The target is the preprotein translocase subunit SecB from Fusobacterium: MNESQFLKFNGYEIEQIRFSVNKDFTRENSKIIPKFAFGLISSKENNKKYNVIIGVFYEKEDNQPFLLNLIVRGFFEIGELGNTQILSNAFAILFPYVRSIITDITKHSIVPLVLPTINIAEAIENLEEIMIDSENFKDPN

The starting binder is a nanobody, numbered sequentially rather than by an antibody scheme: QLQLVESGGGLVQAGGSMRLSCAASRNAADEMRGWHRQAPGKQRELVAKITVGFVYAADSVKGRFTISRDNTKNTVYLQMNSLKVEDTAVYYCAAEDWYDEEDYWGQGTQVTVSS

Structure prediction before any mutation:
Amino acid sequence: MNESQFLKFNGYEIEQIRFSVNKDFTRENSKIIPKFAFGLISSKENNKKYNVIIGVFYEKEDNQPFLLNLIVRGFFEIGELGNTQILSNAFAILFPYVRSIITDITKHSIVPLVLPTINIAEAIENLEEIMIDSENFKDPN
Amino acid sequence: QLQLVESGGGLVQAGGSMRLSCAASRNAADEMRGWHRQAPGKQRELVAKITVGFVYAADSVKGRFTISRDNTKNTVYLQMNSLKVEDTAVYYCAAEDWYDEEDYWGQGTQVTVSS
């Protein structure tokens, strides 16, 4: 029997949120373009526990309708990290919650936002830029 | 009130390296810190951000620029490698201070990359 490859989602929390209207926003030639960041933080004390981080930014400098910084921390248990597909699945589990938060924040505004579909596997393919250490690990309990 | 001071800019040949520093006047370890740049005739753009939990780098600089911090010195760094002529710009450091809800900017440092 192969070693168990498992992925368990134990909830999430908003690590940071900052939101304001961009009063200088112009519609002409505008594109709604979020920027994404992805992070992974491992536990020193339990090699199956991870924090999965998704950051979403809307920058005033990119002529976006809002300045919005959102950082979401997901709590996961992952059997084997050597499988990049399981990491892609972890981010894909968390991403709809991130989308829902942004929808909820902006749904009452003049310019409601919906996050675009992204290819999570491609987005995390170069994981060397993802910080993997235990100093910022948070246990939800 | 938070003050940010950039240093480390100057002239460098294409393919070279340069390190920018941004010292904060007080402890800003929990702030989102970043580097922006503005080339002549262009809008200012985000280059990199750092906070607790992750770093971010713009696609145009990924693999070449690295943002880091030293909290004992209240300083954020931008290590720029494999510099290209199109990296020529005034580089500004920034901090988003949660406590007083203000954005703070340095005065900027010129980086010029010659071919």
């Amino acid at each position: 029997m192969n070693e168990s490859q498992f992925l368990k989602f134990n909830g999430y929390e908003i690590e940071q949120i900052r939101f304001s209207v961009n009063k200088d926003f112009t519609r002409e030639n505008s594109k709604i373009i979020p920027k994404f960041a992805f992070g992974l933080i491992s536990s020193k004390e339990n090699n199956k526990k991870y924090n999965v981080i998704i950051g979403v930014f809307y920058e005033k400098e990119d002529n976006q309708p809002f300045l919005l910084n959102l950082i979401v921390r997901g709590f996961f248990e992952i059997g084997e990290l050597g499988n990049t597909q399981i990491l892609s699945n972890a981010f894909a589990i968390l991403f709809p919650y991130v989308r829902s938060i942004i929808t909820d924040i902006t749904k009452h505004s003049i310019v409601p936002l919906v996050l675009p579909t992204i290819n999570i596997a491609e987005a995390i393919e170069n994981l060397e830029e993802i910080m993997i250490d235990s100093e910022n690990f948070k246990d939800p309990n | 009130q938070l003050q940010l001071v950039e240093s480390g800019g100057g002239l460098v040949q294409a393919g070279g390296s340069m390190r920018l520093s941004c010292a904060a006047s007080r402890n800003a370890a929990d702030e989102m810190r970043g580097w922006h740049r503005q080339a002549p005739g262009k809008q200012r753009e985000l280059v990199a951000k750092i906070t607790v939990g992750f770093v971010y780098a713009a696609d145009s600089v990924k693999g070449r620029f690295t943002i880091s911090r030293d909290n004992t010195k209240n300083t954020v760094y931008l290590q720029m490698n494999s510099l290209k002529v199109e990296d020529t710009a005034v580089y500004y450091c920034a901090a988003e201070d949660w406590y007083d809800e203000e954005d703070y900017w340095g005065q900027g440092t010129q980086v010029t990359v010659s071919s």

All structures and outcomes here are computed predictions, with no lab measurement behind them.

How would p.Gly53Phe change the binder's engagement with the target?

Result: It greatly strengthens predicted engagement and becomes the running best. Glycine at this CDR2 position only grazes SecB, whereas phenylalanine rests against the target's Glu15, Ile53, Ile71 and Arg73. The ring probably covers a partly hydrophobic patch that glycine leaves bare.

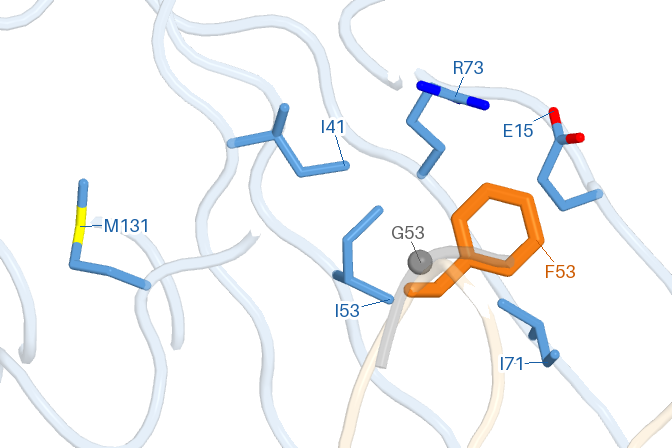
p.Gly53Phe, with the old residue gray, the new one orange, and target residues including Glu15, Ile53 and Ile71 blue. In every panel, a dashed line is a polar contact in that particular model; the text counts only contacts that most of the models share.

Is this binder improved by p.Val52Lys with p.Phe54Pro?

Result: It appears so in the prediction, and both mutations carry forward. CDR2 gives up Val52's backbone hydrogen bond to target Asn136 and Phe54's packing around target Phe57, while binder Phe53 trades target Ile71 for Ile132 and Asn136. A reshaped loop may explain the gain, but neither mutation can be credited alone.

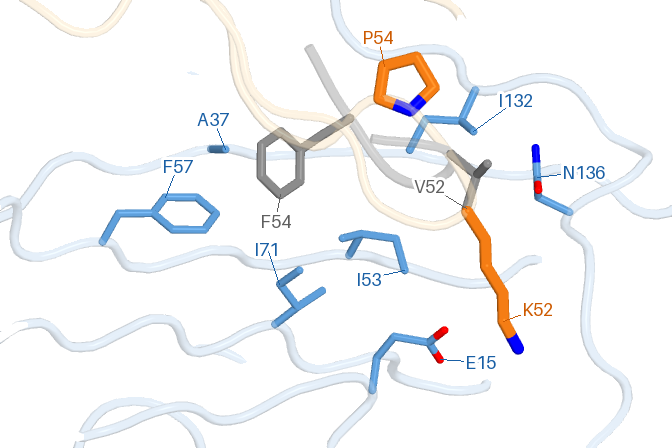
p.Val52Lys and p.Phe54Pro with target Phe57, Ile132 and Asn136.

If p.Lys49Gln and p.Asp97Gln were the only differences from the running best, would binding remain the same?

Result: No, predicted binding would fall sharply. In CDR2, Lys49 forms a salt bridge with target Glu59 and contacts Phe57 and Asn69; neutral glutamine manages only a hydrogen bond to Glu59. CDR3 position 97 loses its backbone hydrogen bond to target Arg18, and the binder shifts.

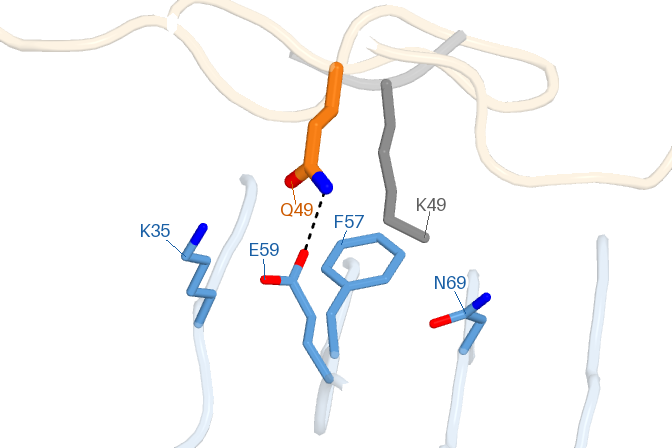
p.Lys49Gln with target Phe57, Glu59 and Asn69.

How would p.Phe53Gly change engagement?

Result: It greatly weakens predicted engagement. Removing the ring forfeits packing against target Glu15, Ile53, Ile132 and Asn136, and new contacts from binder Met32 and Thr51 apparently cannot compensate.

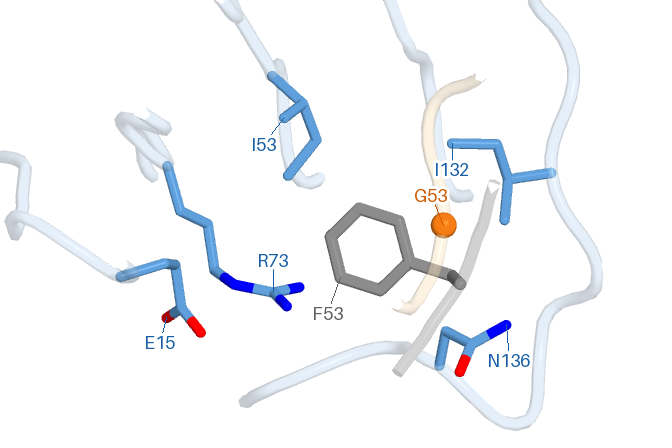
p.Phe53Gly with target Glu15, Ile53 and Ile132.

Is the binder improved by p.Val55Thr with p.Trp98Phe?

Result: It appears not; predicted binding worsens markedly. Val55 in CDR2 lies against target Phe57 and Ile71, contacts that the similarly sized but polar threonine loses. In CDR3, the smaller ring at 98 hardly reaches target Gln16. Either loss could contribute.

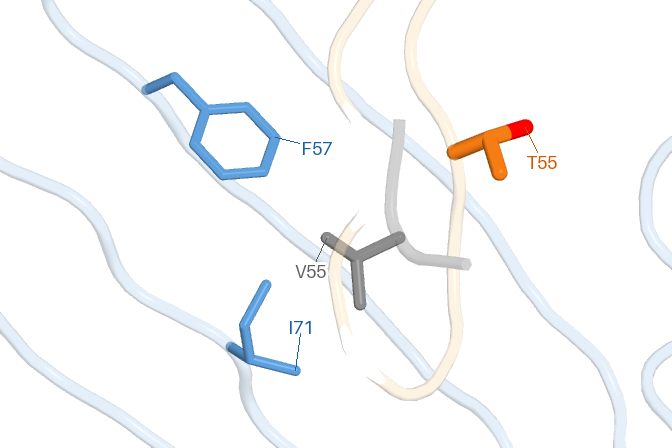
p.Val55Thr with target Phe57 and Ile71.

If p.Met32Val and p.Tyr56Lys were the only differences, would binding remain the same?

Result: No, it is predicted to drop steeply, and the binder cannot be placed reliably. Met32 in CDR1 makes only glancing contact, while Tyr56 in CDR2 covers target Lys35, Phe36, Ala37 and Phe57. A lysine there might be repelled by Lys35, though the two mutations' effects cannot be separated.

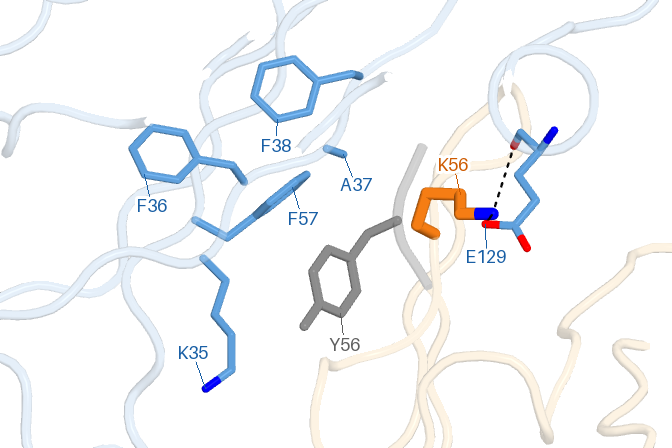
p.Tyr56Lys with target Lys35, Ala37 and Phe57.

How would p.Tyr56Phe change engagement?

Result: It weakens modelled engagement. The ring still meets target Lys35, Ala37 and Phe57 but loses Phe36. Only the hydroxyl is removed, which suggests that it helps seat the side chain.

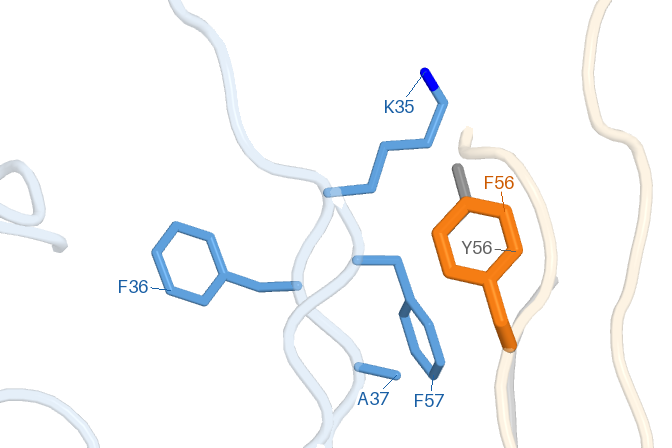
p.Tyr56Phe with target Lys35, Phe36, Ala37 and Phe57.

Is the binder improved by p.Tyr56Gln with p.Asp103Tyr?

Result: It appears not; computed binding is far worse, with no dependable placement on SecB. The pair removes both the aromatic ring at 56 and the CDR3 charge that links Asp103 to target Arg18, so either could be responsible.

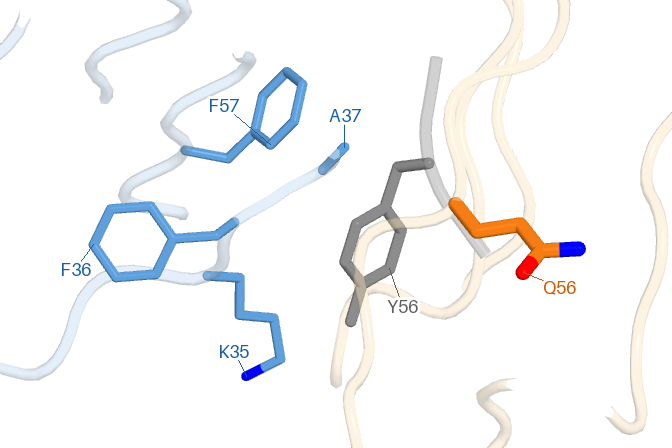
p.Tyr56Gln with target Lys35, Phe36 and Phe57.

If p.Trp98Asn were the only difference, would binding remain the same?

Result: Yes, predicted binding would stay about the same, and the running best stands. Asparagine largely gives up tryptophan's contact with target Gln16, suggesting that this packing adds little despite the ring's size.

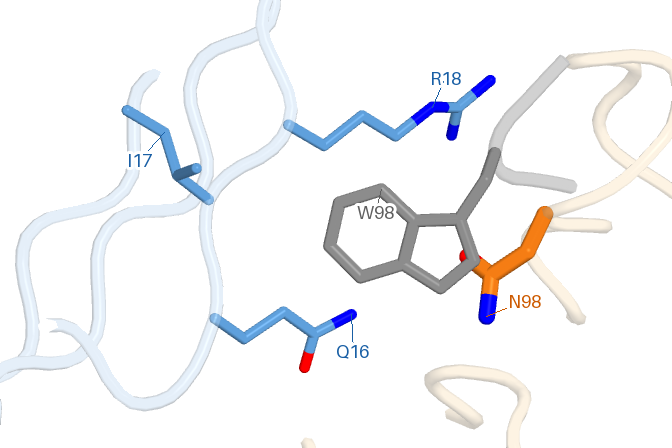
p.Trp98Asn with target Gln16, Ile17 and Arg18.

How would p.Glu96Gln change engagement?

Result: It leaves predicted engagement essentially unchanged and is not kept. This CDR3 residue loses its salt bridge to target Arg18, but glutamine still leans on that arginine and hydrogen bonds to target Asn69. The charge seems dispensable, perhaps because binder Asp103 also pairs with Arg18.

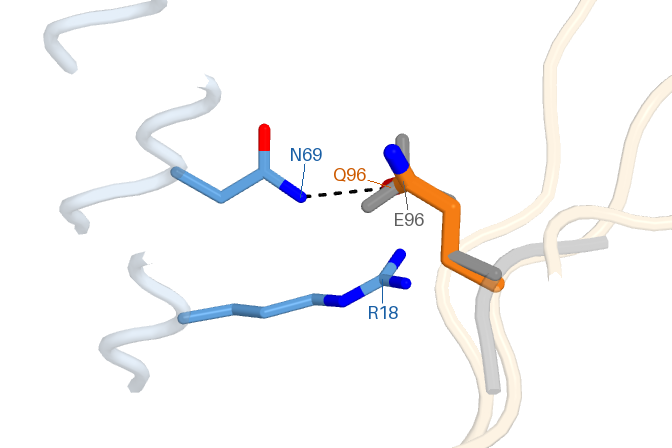
p.Glu96Gln with target Arg18 and Asn69.

Is the binder improved by p.Phe53Gly with p.Asp103Phe?

Result: It appears not; predicted binding worsens greatly. The packing around target Ile53 disappears, as does Asp103's salt bridge to target Arg18. Glycine at binder position 53 is already very costly alone, so the effect of p.Asp103Phe remains unclear.

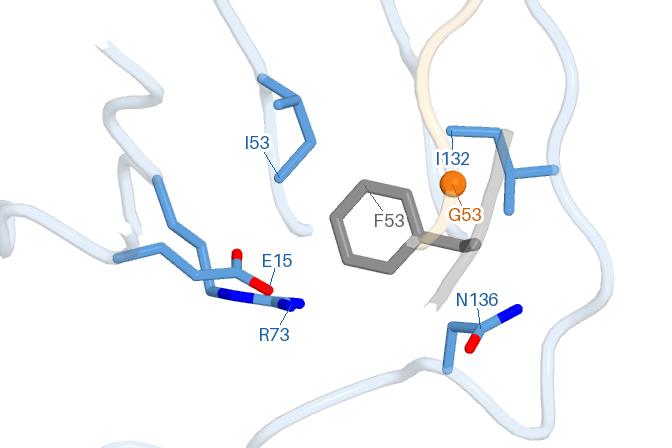
p.Phe53Gly with target Ile53, Ile132 and Asn136.

If p.Lys49Ile and p.Phe53Gln were the only differences, would binding remain the same?

Result: No, a large decrease is expected, and the binder's position becomes uncertain. Isoleucine cannot form a salt bridge with target Glu59, and polar glutamine is probably a poor match for target Ile53 and Ile132.

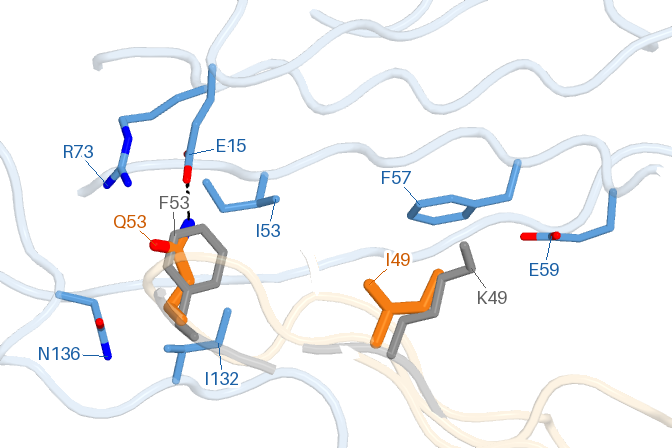
p.Lys49Ile and p.Phe53Gln with target Ile53, Glu59 and Ile132.

How would p.Phe53Gly with p.Trp98Phe change engagement?

Result: It weakens computed engagement severely. Binder position 53 again loses its packing, and Phe98 only brushes target Gln16. Judging from its effect alone, the glycine could account for the decline.

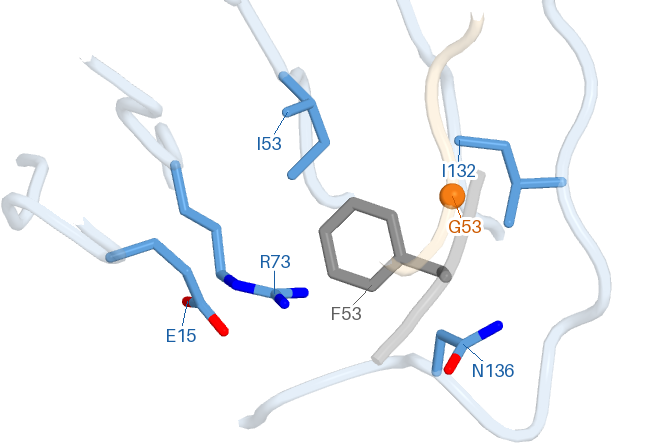
p.Phe53Gly with target Glu15, Ile53 and Asn136.

Is the binder improved by p.Tyr56Trp with p.Glu101Asp?

Result: It appears not; modelled binding is much worse. Of tyrosine's target partners, tryptophan keeps only Lys35, while the shorter acid in CDR3 loses the salt bridge to target Lys23. Framework Arg44 also parts from target Glu61. The bulkier ring may fit poorly, though it is not tested alone.

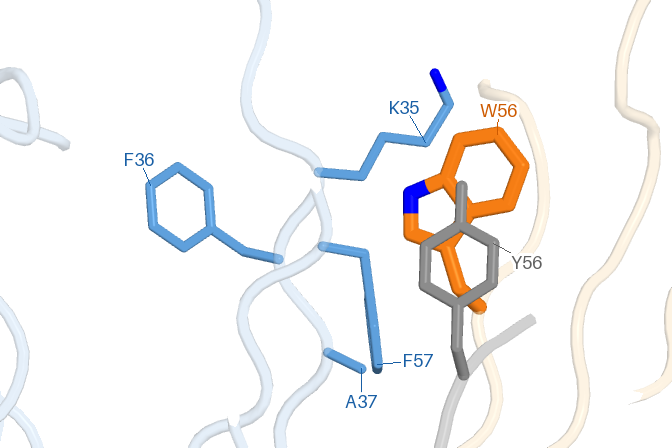
p.Tyr56Trp with target Lys35, Ala37 and Phe57.

If p.Thr51Ser were the only difference, would binding remain the same?

Result: Yes, it is predicted to stay much the same, so threonine remains. Both side chains only skim target Ile71 from CDR2, which may be why losing a methyl group matters little.

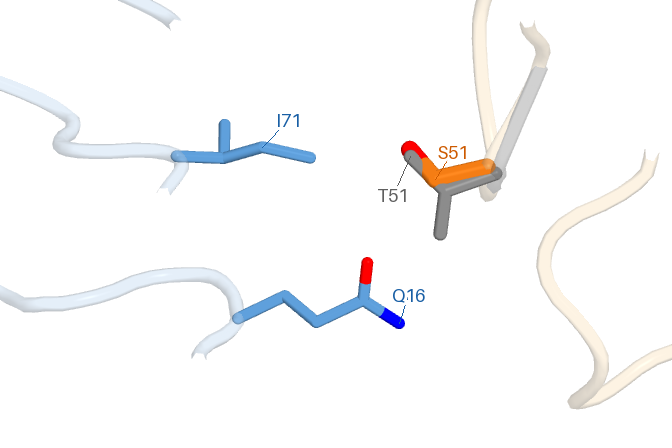
p.Thr51Ser with target Gln16 and Ile71.

How would p.Lys49Asp with p.Trp98Ser change engagement?

Result: It greatly weakens predicted engagement, leaving no trustworthy bound arrangement. Aspartate puts a negative charge where lysine pairs with target Glu59. Since binder position 98 tolerates asparagine, the charge reversal is the likelier cause, although serine could contribute.

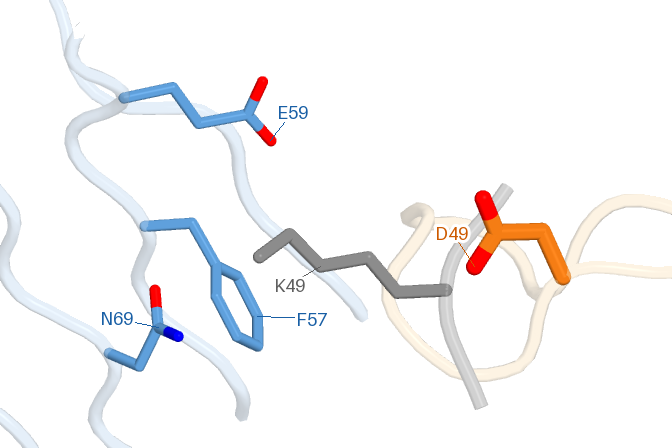
p.Lys49Asp with target Phe57, Glu59 and Asn69.

Is the binder improved by p.Phe53Met?

Result: It appears not; predicted binding hardly changes, and phenylalanine stays. Methionine still nestles against target Ile53 and Asn136, suggesting that hydrophobic bulk matters more here than aromaticity.

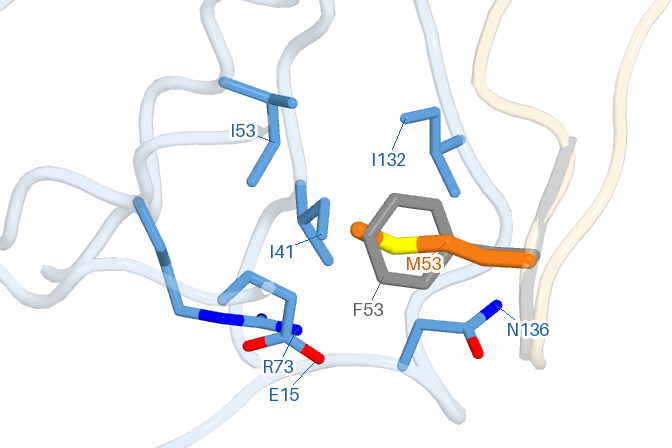
p.Phe53Met with target Ile53, Ile132 and Asn136.

If p.Asp30Gly and p.Asp97Arg were the only differences, would binding remain the same?

Result: No, predicted binding would increase, and both mutations are kept. Position 30 in CDR1 still only grazes target Gln16, and Arg97 retains the backbone hydrogen bond to target Arg18, so their own contacts do not explain the gain. Binder Glu101 now settles against target Lys23, Lys60 and Leu67, hinting at a better-seated CDR3.

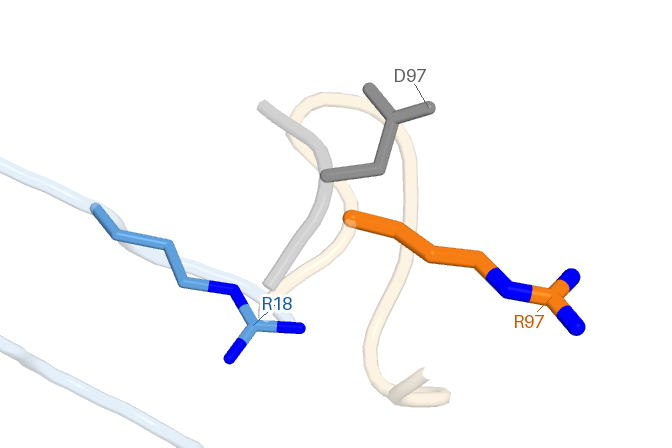
p.Asp97Arg with target Arg18.

The best design overall combines p.Asp30Gly, p.Val52Lys, p.Gly53Phe, p.Phe54Pro and p.Asp97Arg. Its interface is confidently modelled, and it is predicted to bind far better than the start.

Its sequence is: QLQLVESGGGLVQAGGSMRLSCAASRNAAGEMRGWHRQAPGKQRELVAKITKFPVYAADSVKGRFTISRDNTKNTVYLQMNSLKVEDTAVYYCAAERWYDEEDYWGQGTQVTVSS

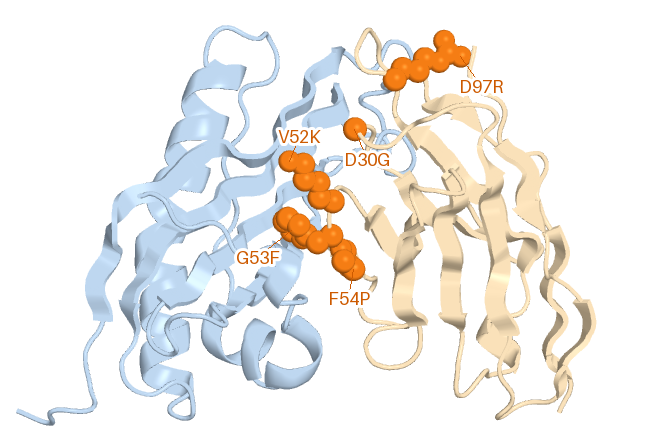
The final complex, with SecB pale blue, the binder pale orange, and side chains that differ from the start as orange spheres.

Against SecB, the predictions favor an interface built around CDR2. Binder position 53 wants a large hydrophobic side chain, phenylalanine or methionine, against target Ile53. Tyrosine is preferred at 56, where even phenylalanine falls short. Paired mutations suggest, less firmly, keeping a positive Lys49 opposite target Glu59 and a nonpolar Val55 against target Phe57 and Ile71.

Around that core, the favored design holds target Glu61 with framework His36, Arg44 and Leu46, and presents acidic CDR3 residues to target Arg18 and Lys60. The binder tolerates serine at 51, glutamine at 96 and asparagine at 98. The predictions argue most clearly against glycine at 53, and also disfavor every design that replaces Lys49 or Tyr56.